# Designing a minibinder against tautomerase PptA

The target is tautomerase PptA: MPHIDIKCFPRELDEQQKAALAADITDVIIRHLNSKDSSISIALQQIQPESWQAIWDAEIAPQMEALIKKPGYSMNA

The starting design is: SNLLLPRSDDDDDDDAAAALGIDILIIITRYPNGDYIIKIYLIDSAFASAANNKKNKDKKKKKDASSLTKKIFSAFIKAFDKFLSRFRRLQ

Predicted starting complex, target first:
């Protein structure tokens, strides 16, 4: 059962924008992962700018280091 | 285990988001029971610059961000579609 957890910085999001995003994500997941619509859950969190650094430091940066087996290809940006 | 697909040399989906000032990070974790958790971080590149400069109390920016949100989500969906297409092929 796919669960999608989105973190973004604060933005004005109305109900139509959220519904359109959720529908688009769901469609992509169904097409590629062969999931049933009822198996998909999507959460979106808006993270305040002052909290975002803590999210990066606690959740993103450690996973980068924890990937001691980096992909065999270059991760150039 | 976590699977992080970097931007490849012939893949420009993240470049469209970068032109909008957004970095996209997608992390897929597959659990033994077949469940997926897909974490998506839509990161404003200006936060990295603003953290360096600490200058960011601009109300004009808020109005631009509202219009920009639609473009960001469109670029994200295209990147996500392509990302999962490649992830599926690696399975």
């Amino acid at each position: 059962m796919p669960h999608i957890d989105i973190k973004c910085f604060p933005r004005e999001l109305d109900e139509q924008q959220k519904a359109a995003l959720a529908a688009d994500i769901t469609d992509v997941i169904i097409r590629h992962l062969n999931s049933k619509d009822s198996s998909i859950s999507i959460a979106l969190q808006q993270i305040q700018p002052e909290s975002w650094q803590a999210i990066w430091d606690a959740e993103i940066a450690p996973q980068m280091e924890a990937l001691i087996k980096k992909p065999g290809y270059s991760m150039n940006a | 285990s976590n699977l992080l697909l970097p931007r490849s040399d012939d893949d420009d989906d993240d470049d469209a988001a970068a032109a909008l000032g957004i970095d996209i990070l997608i992390i897929i974790t597959r659990y033994p029971n077949g469940d997926y958790i897909i974490k998506i971080y839509l990161i404003d590149s200006a936060f990295a610059s603003a953290a360096n400069n600490k200058k960011n109390k601009d109300k004009k920016k808020k109005k631009d961000a509202s219009s920009l949100t639609k473009k960001i989500f469109s670029a994200f969906i295209k990147a996500f579609d392509k990302f999962l297409s490649r992830f599926r092929r690696l399975q």

All structures and binding outcomes here are computational predictions, and none has been measured.

## The binder's two strands

Is D23S predicted to bind better than its parent, the starting design, worse, or the same? Far worse. Asp23, in the binder's first strand, has no steady contact with the target, yet with serine there the complex can no longer be modelled with confidence. The contacts do not explain this.

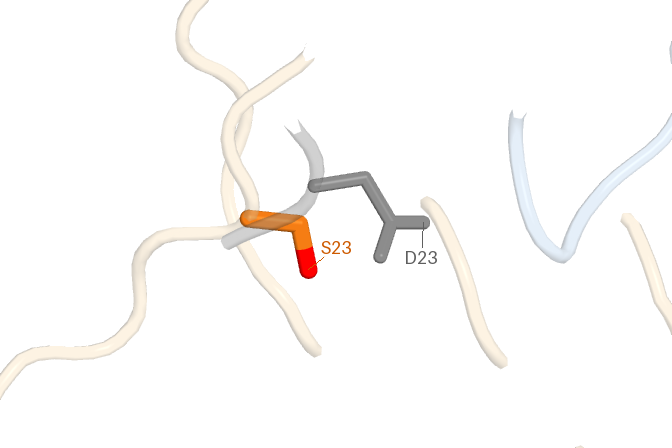
D23S, with no target residue near enough to draw; close-ups show the old side chain in gray, the new in orange and target residues in blue. Here and below, any dashes link polar atoms that lie close in one sampled model; a bond that most other predictions lack is treated as absent in the text.

What is the predicted verdict on Y41D, I43V and F47R together? Unfavorable: weaker binding. In the second strand, Tyr41 lies against target Lys7, Ile55 and Ile60 and hydrogen-bonds to Glu59, whereas aspartate touches only target Trp52. Val43 keeps isoleucine's contact with Trp52 and adds target Phe9 and Tyr73. In the second helix, Arg47 retains target Phe9 but loses Pro49, and the binder shifts. Trading aromatic rings for charges probably suits this largely nonpolar surface poorly, though no single replacement can be blamed.

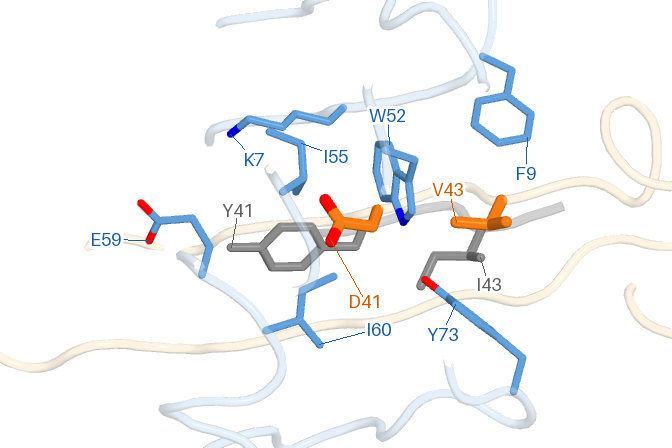
Y41D and I43V with target Lys7, Phe9, Trp52, Ile55, Glu59, Ile60 and Tyr73.

How does predicted binding shift with R7V, I40L and S66G? Downward. Binder loop position 7 stays clear of the target, and Gly66 in the third helix only grazes target Gln17. Leu40 preserves the second strand's backbone hydrogen bonds to target Asp5 and Lys7, and touches Ile4 as well as Ile6. Binder Phe76 loses target Ile25, but new salt bridges form elsewhere, so the cause is unclear. Glycine may destabilize the helix.

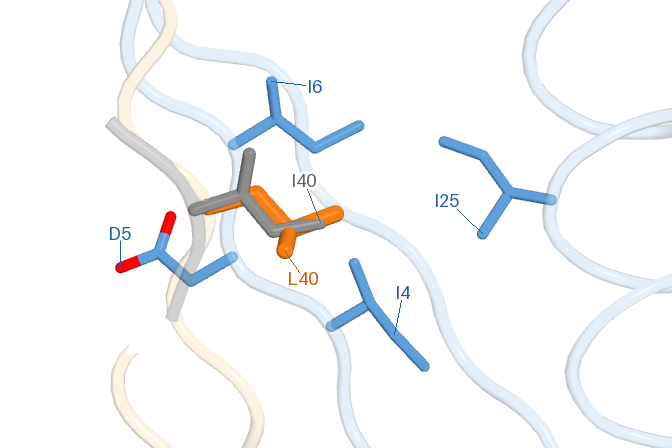
I40L with target Ile4, Asp5, Ile6 and Ile25.

## The rim of the interface

Where is A65D predicted to land relative to the parent? On par. Ala65, in the binder's third helix, makes no lasting contact, and aspartate merely brushes target Arg11. Opposite charges are near each other, but no salt bridge forms.

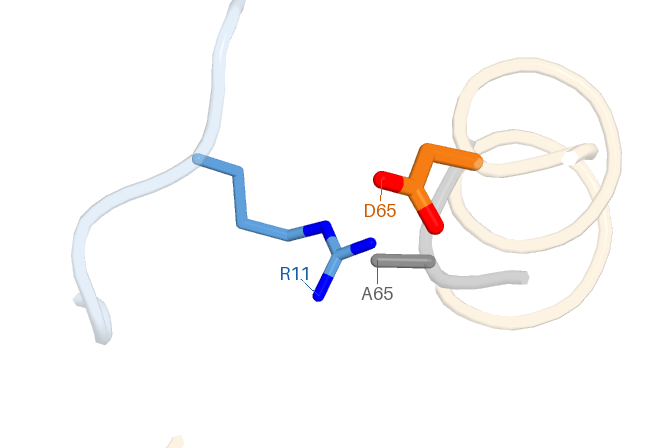
A65D beside target Arg11, with the old binder laid onto the new pose.

Is L5V expected to bind worse than the parent? No, about equally. Valine in this binder loop reaches target Ile68, where leucine had no steady partner. One small nonpolar contact from a loop apparently adds little, and the starting design remains the parent.

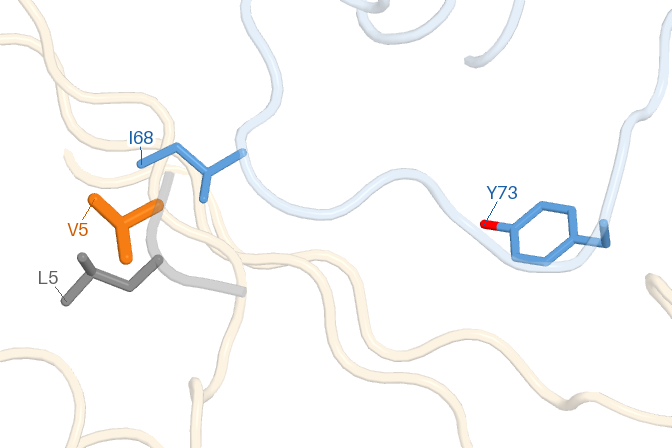
L5V with target Ile68 and Tyr73.

## The first strand and the target's C-terminal region

Is the variant with L25A, I27L and S74K predicted to be better, worse or the same? Better, and it becomes the parent. In the first strand, position 25 exchanges target Ile60 for Pro71, while Leu27 settles against target Ala66 and Leu67 where isoleucine only skimmed Gln63. Position 74, in the third helix, touches nothing steadily before or after.

The telling change may be next door: binder Ile24 and Ile26 now make backbone hydrogen bonds to target Lys69, and Ile26 also to Ile68. The first strand seems to gain a grip on the target's C-terminal loop, although the credit belongs to the replacements as a group.

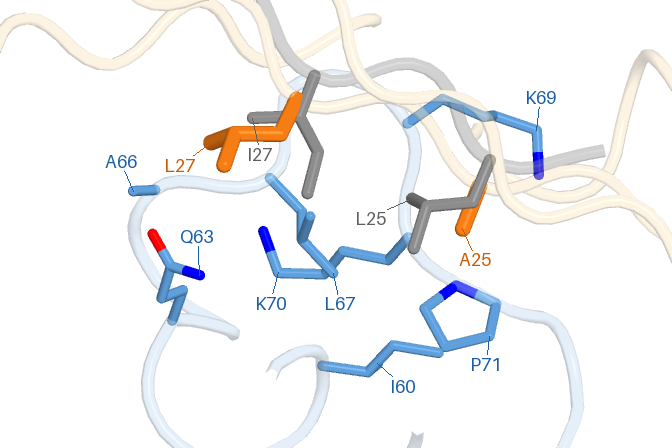
L25A and I27L with target Ile60, Gln63, Ala66, Leu67, Lys69, Lys70 and Pro71.

What is the computed verdict on L27D, I38T and K39M? Strongly unfavorable: much weaker binding. Asp27 hydrogen-bonds to target Gln63 and keeps Leu67 but loses Ala66. In the second strand, Thr38 retains isoleucine's backbone bonds to target His3 and Asp5 and its contact with Ile4. Met39 rests against Asp5, which lysine only approached. With so much preserved, the cost may lie in putting polar groups into nonpolar surroundings and removing a positive charge near target acids.

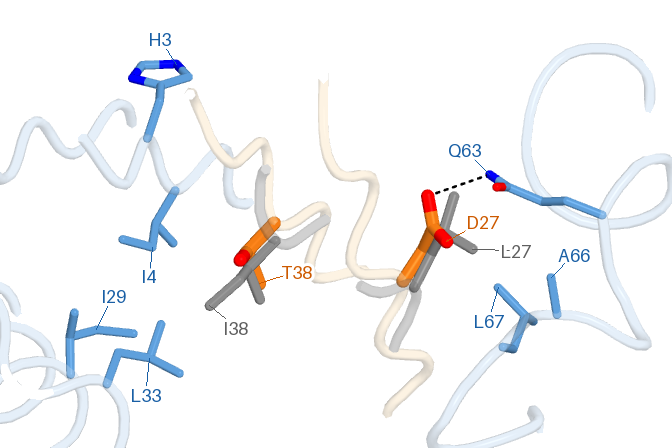
I38T and L27D with target His3, Ile4, Ile29, Leu33, Gln63, Ala66 and Leu67.

Does L27R move predicted binding at all? Not appreciably. Arginine keeps leucine's contacts with target Ala66 and Leu67, adds Gln63 and hydrogen-bonds to the backbone of Glu59. The binder shifts, and its Phe73 loses target Leu13 and Leu21, so gains and losses may cancel. Position 27 can evidently hold a charge, perhaps because arginine's long hydrocarbon stem stands in for leucine.

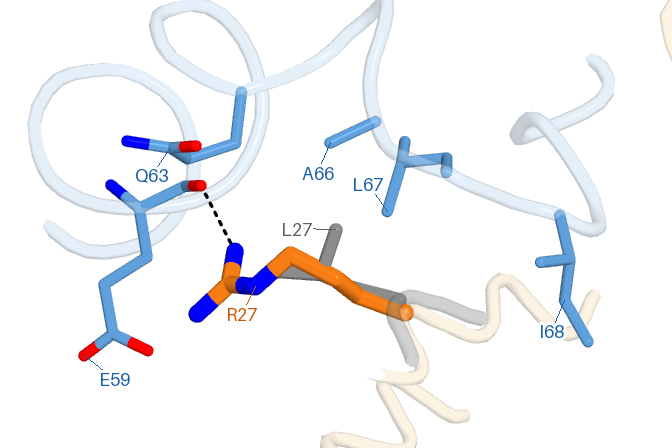
L27R with target Glu59, Gln63, Ala66, Leu67 and Ile68.

## The sheet and the helices beside it

Where does L42M fall against the parent in predicted binding? Level with it. Like leucine, methionine in the second strand contacts target Cys8 and bonds through its backbone to Lys7, and it adds a backbone bond to Phe9. Either nonpolar side chain seems to serve.

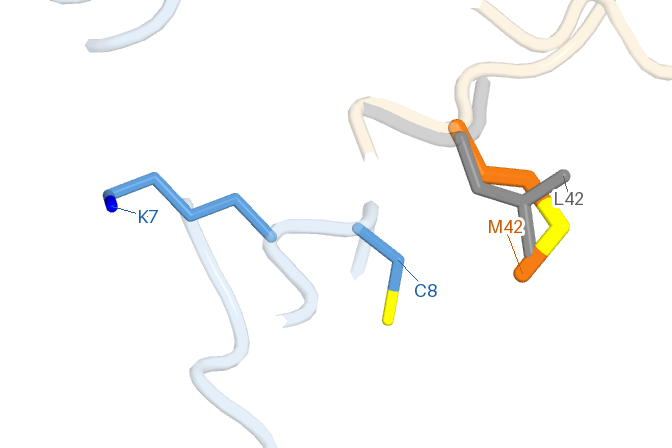
L42M with target Lys7 and Cys8.

Is the variant with I26Y, I38H and Y41V expected to bind worse? Yes, far worse, and no reliable complex emerges. In the parent, Ile26 pairs with target Ile68 and Lys69, Ile38 covers target Ile4, and Tyr41 spans target Lys7, Trp52, Ile55, Glu59 and Ile60. Rings may fit badly at the isoleucine sites, and valine lacks tyrosine's reach and hydroxyl, but these effects cannot be separated.

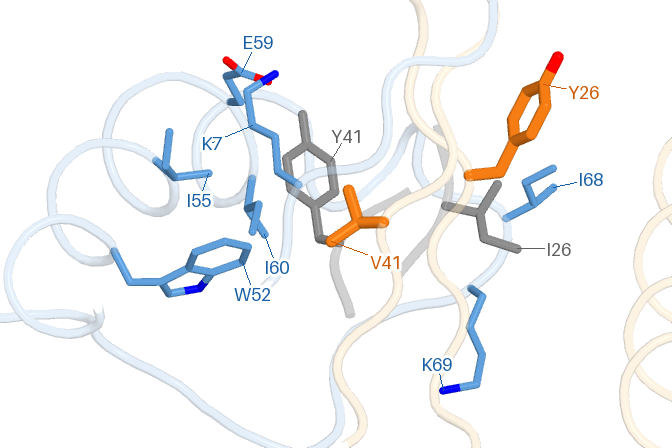
Y41V and I26Y with target Lys7, Trp52, Ile55, Glu59, Ile60, Ile68 and Lys69.

Do A48E, F83M and L84N leave predicted binding better, worse or the same? Worse. Position 48, in the second helix, touches target Tyr73 either way, but the third helix changes partners as the binder shifts. Position 83 leaves target Ile68 and Lys69 for Leu13. Leu84 lay against target Val28, Ile29 and His32, whereas asparagine hydrogen-bonds to Arg11. Binder Phe73 and Phe76 also lose target Leu21, suggesting that the helix has slipped from its hydrophobic seat.

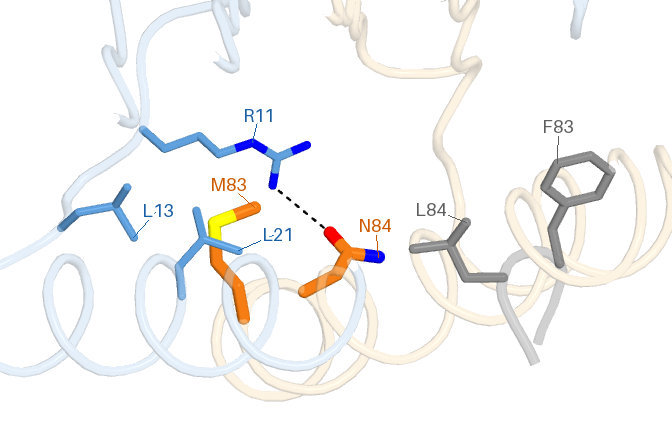
L84N and F83M with target Arg11, Leu13 and Leu21, the old binder laid onto the new pose.

What verdict do the predictions give I38R, I40F and A51I? Much weaker binding, with no dependable placement on the target. In the parent, Ile38 and Ile40 lie against target Ile4 and Ile6 while their backbones pair with that strand. Ala51, in the second helix, only skims target Ser74 and Met75. A buried charge and added bulk could plausibly disrupt the pairing, though that is an inference about the group.

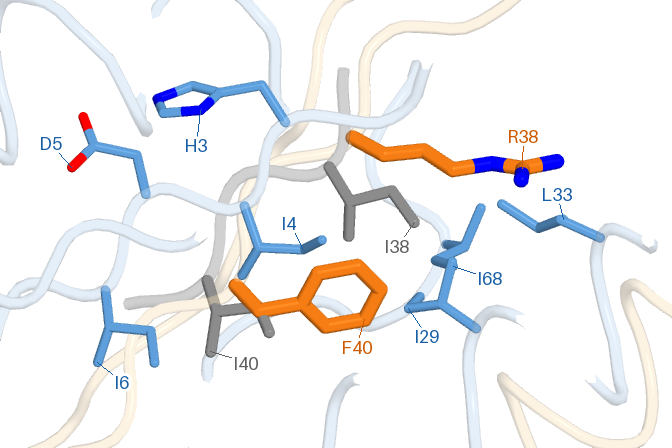
I38R and I40F with target His3, Ile4, Asp5, Ile6, Ile29, Leu33 and Ile68.

Which way does predicted binding go with L4Q, D23A and I37V? It stays about level. Binder loop position 4 remains free of steady contacts, and position 37, in the second strand, still just grazes target His3. In this parent, Asp23 touches target Pro71 and Tyr73 and hydrogen-bonds to the backbone of Gly72; alanine keeps only Tyr73. Aspartate therefore looks dispensable here, which cautions against reading the D23S result, from a different parent, as a need for negative charge.

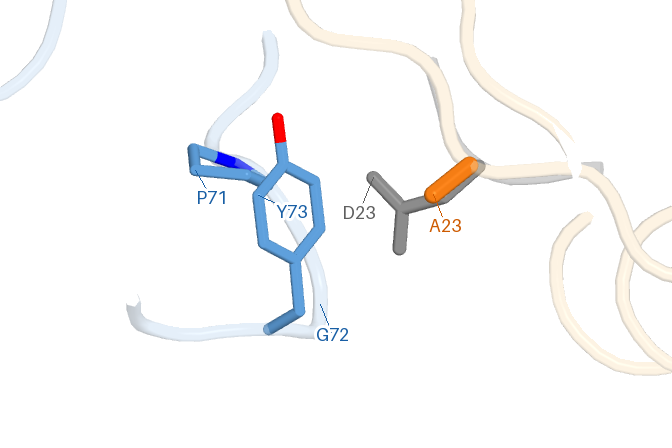
D23A with target Pro71, Gly72 and Tyr73.

Where do the predictions place Y36R? Alongside the parent. In the second strand, arginine gives up tyrosine's contact with target Pro2 but keeps Leu33 and the backbone bond to His3. The ring appears to be optional.

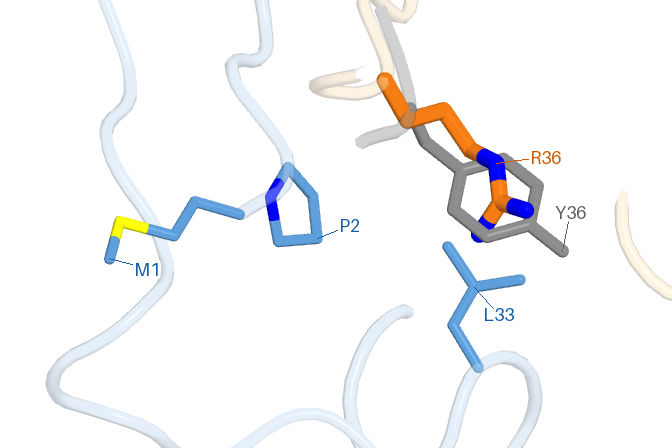
Y36R with target Met1, Pro2 and Leu33.

Is I24E predicted to bind worse than the parent? Yes. Glutamate in the first strand lies against target Lys69 without forming a salt bridge, and the backbone hydrogen bond that Ile24 made to that lysine disappears. Isoleucine favors an extended strand, so it may hold the backbone in place better. An opposite charge nearby is no guarantee of a gain.

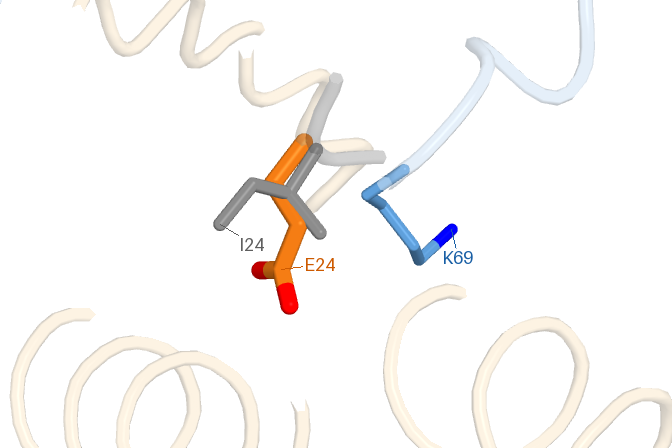
I24E beside target Lys69.

Is Y36L modelled as a better binder, a worse one or the same? The same. Leucine loses tyrosine's contacts with target Pro2 and Leu33, while its backbone bonds to Met1 as well as His3. Together with Y36R, this suggests that the backbone matters more than the side chain at binder position 36.

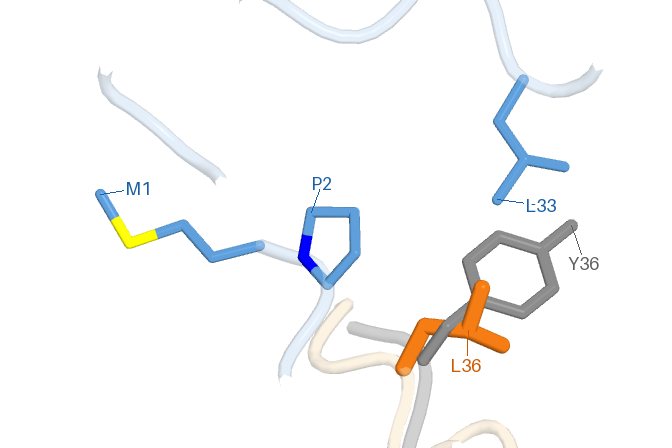
Y36L with target Met1, Pro2 and Leu33.

## The helices and the sheet's margin

What is the predicted verdict on N52Q? Favorable: stronger binding, and this variant becomes the parent. In the binder's second helix, Asn52 touched target Tyr73 and hydrogen-bonded to the backbone of Ser74, yet glutamine has no steady partner. Elsewhere, binder Arg86 meets target Ile68, Lys39 forms a salt bridge with target Glu59, and Leu42 adds a backbone bond to target Phe9. The last two also appear in variants that fail to improve, so contacts give no clear explanation. Glutamine's greater helix preference may help.

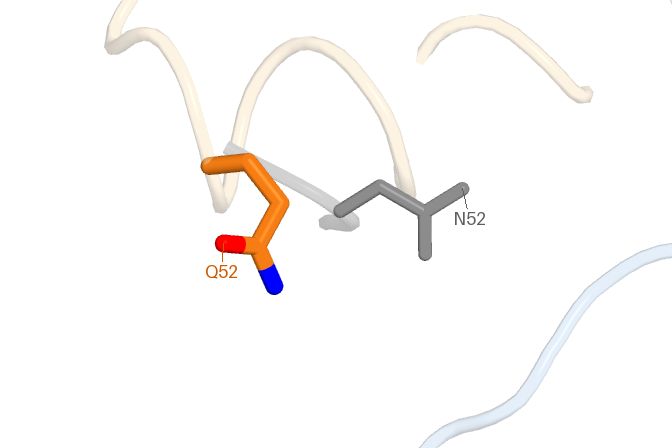
N52Q, with the old binder laid onto the new pose and no target residue near enough to draw.

How does F76M shift predicted binding? Upward, so it joins N52Q in the parent. In the third helix, Phe76 lay against target Leu21 and Ile25; methionine reaches Ile6 on the target's strand instead, and binder Ile77 picks up Leu21. A slim, flexible side chain may fit better between the target's helix and strand. The gain comes despite losses elsewhere, including the salt bridge from binder Lys39 to target Glu59.

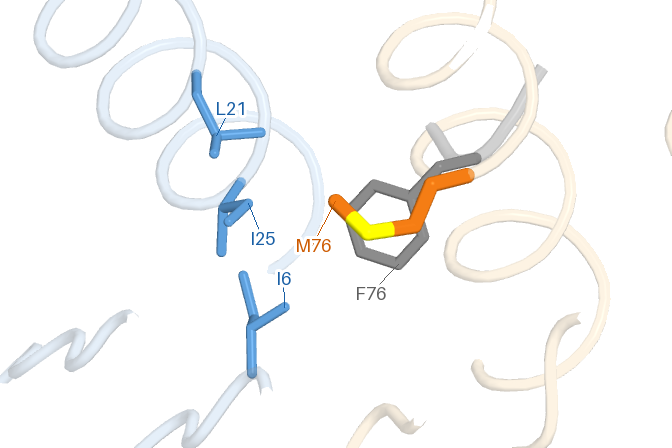
F76M with target Ile6, Leu21 and Ile25.

Where is T29R expected to land relative to the parent? On par, so it is not carried forward. Thr29, in the first strand, has no steady contact, while arginine hydrogen-bonds to target Gln63. Such a bond may do little more than replace bonds to water.

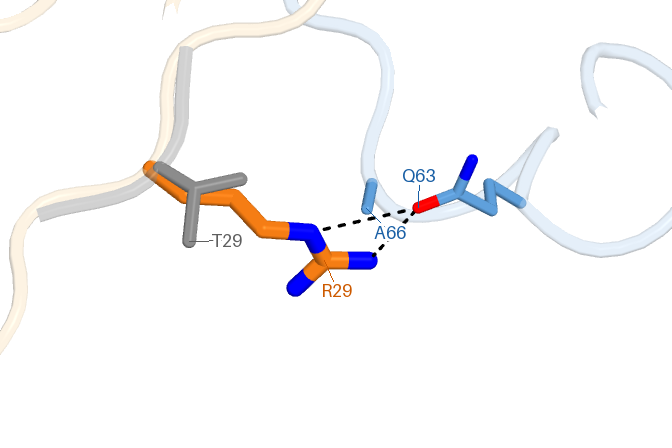
T29R with target Gln63 and Ala66.

## What PptA wants from a binder

The best design carries L25A, I27L, S74K, N52Q and F76M. Its interface is modelled with confidence, and it is predicted to bind far better than the starting design.

Its sequence is: SNLLLPRSDDDDDDDAAAALGIDIAILITRYPNGDYIIKIYLIDSAFASAAQNKKNKDKKKKKDASSLTKKIFKAMIKAFDKFLSRFRRLQ

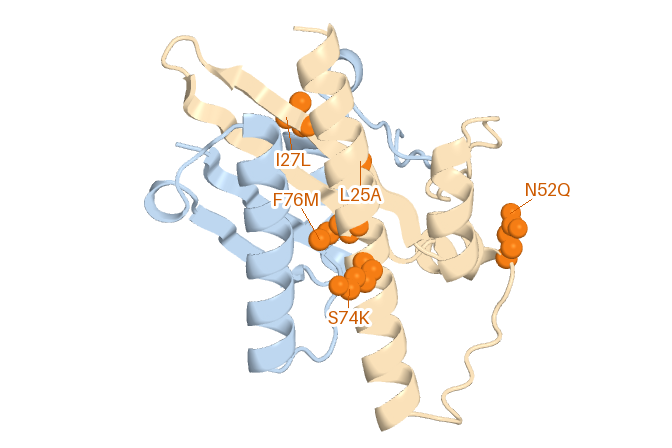
The final complex, with the target pale blue, the binder pale orange and side chains that differ from the start as orange spheres.

The predictions favor a binder that pairs its backbone with the target's first strand, from His3 to Lys7, through positions 36, 38, 40 and 42. Isoleucines at 38 and 40 cover target Ile4 and Ile6, position 42 takes leucine or methionine, and 36 accepts varied side chains. Tyr41, Ile43 and Phe47 supply aromatic and nonpolar cover for the target surface around Phe9, Trp52 and Ile55.

They also favor a second backbone grip, from binder Ile24 and Ile26 to target Ile68 and Lys69, with a small Ala25 and leucine or arginine at 27. The third helix should present a hydrophobic face of Phe73, Met76, Ile77, Phe80, Phe83 and Leu84, mostly toward the target's helix, with Asp81 meeting target Arg31 and His32. Glutamine is preferred to asparagine at binder position 52.

The predictions argue against glutamate at binder position 24 and, in the starting design, serine at 23. They also disfavor polar or bulky residues at 38, a ring at 26 or 40, shrinking Tyr41 and making Leu84 polar, although those replacements are seen only in combinations. Isolated extra contacts at the rim are expected to add little.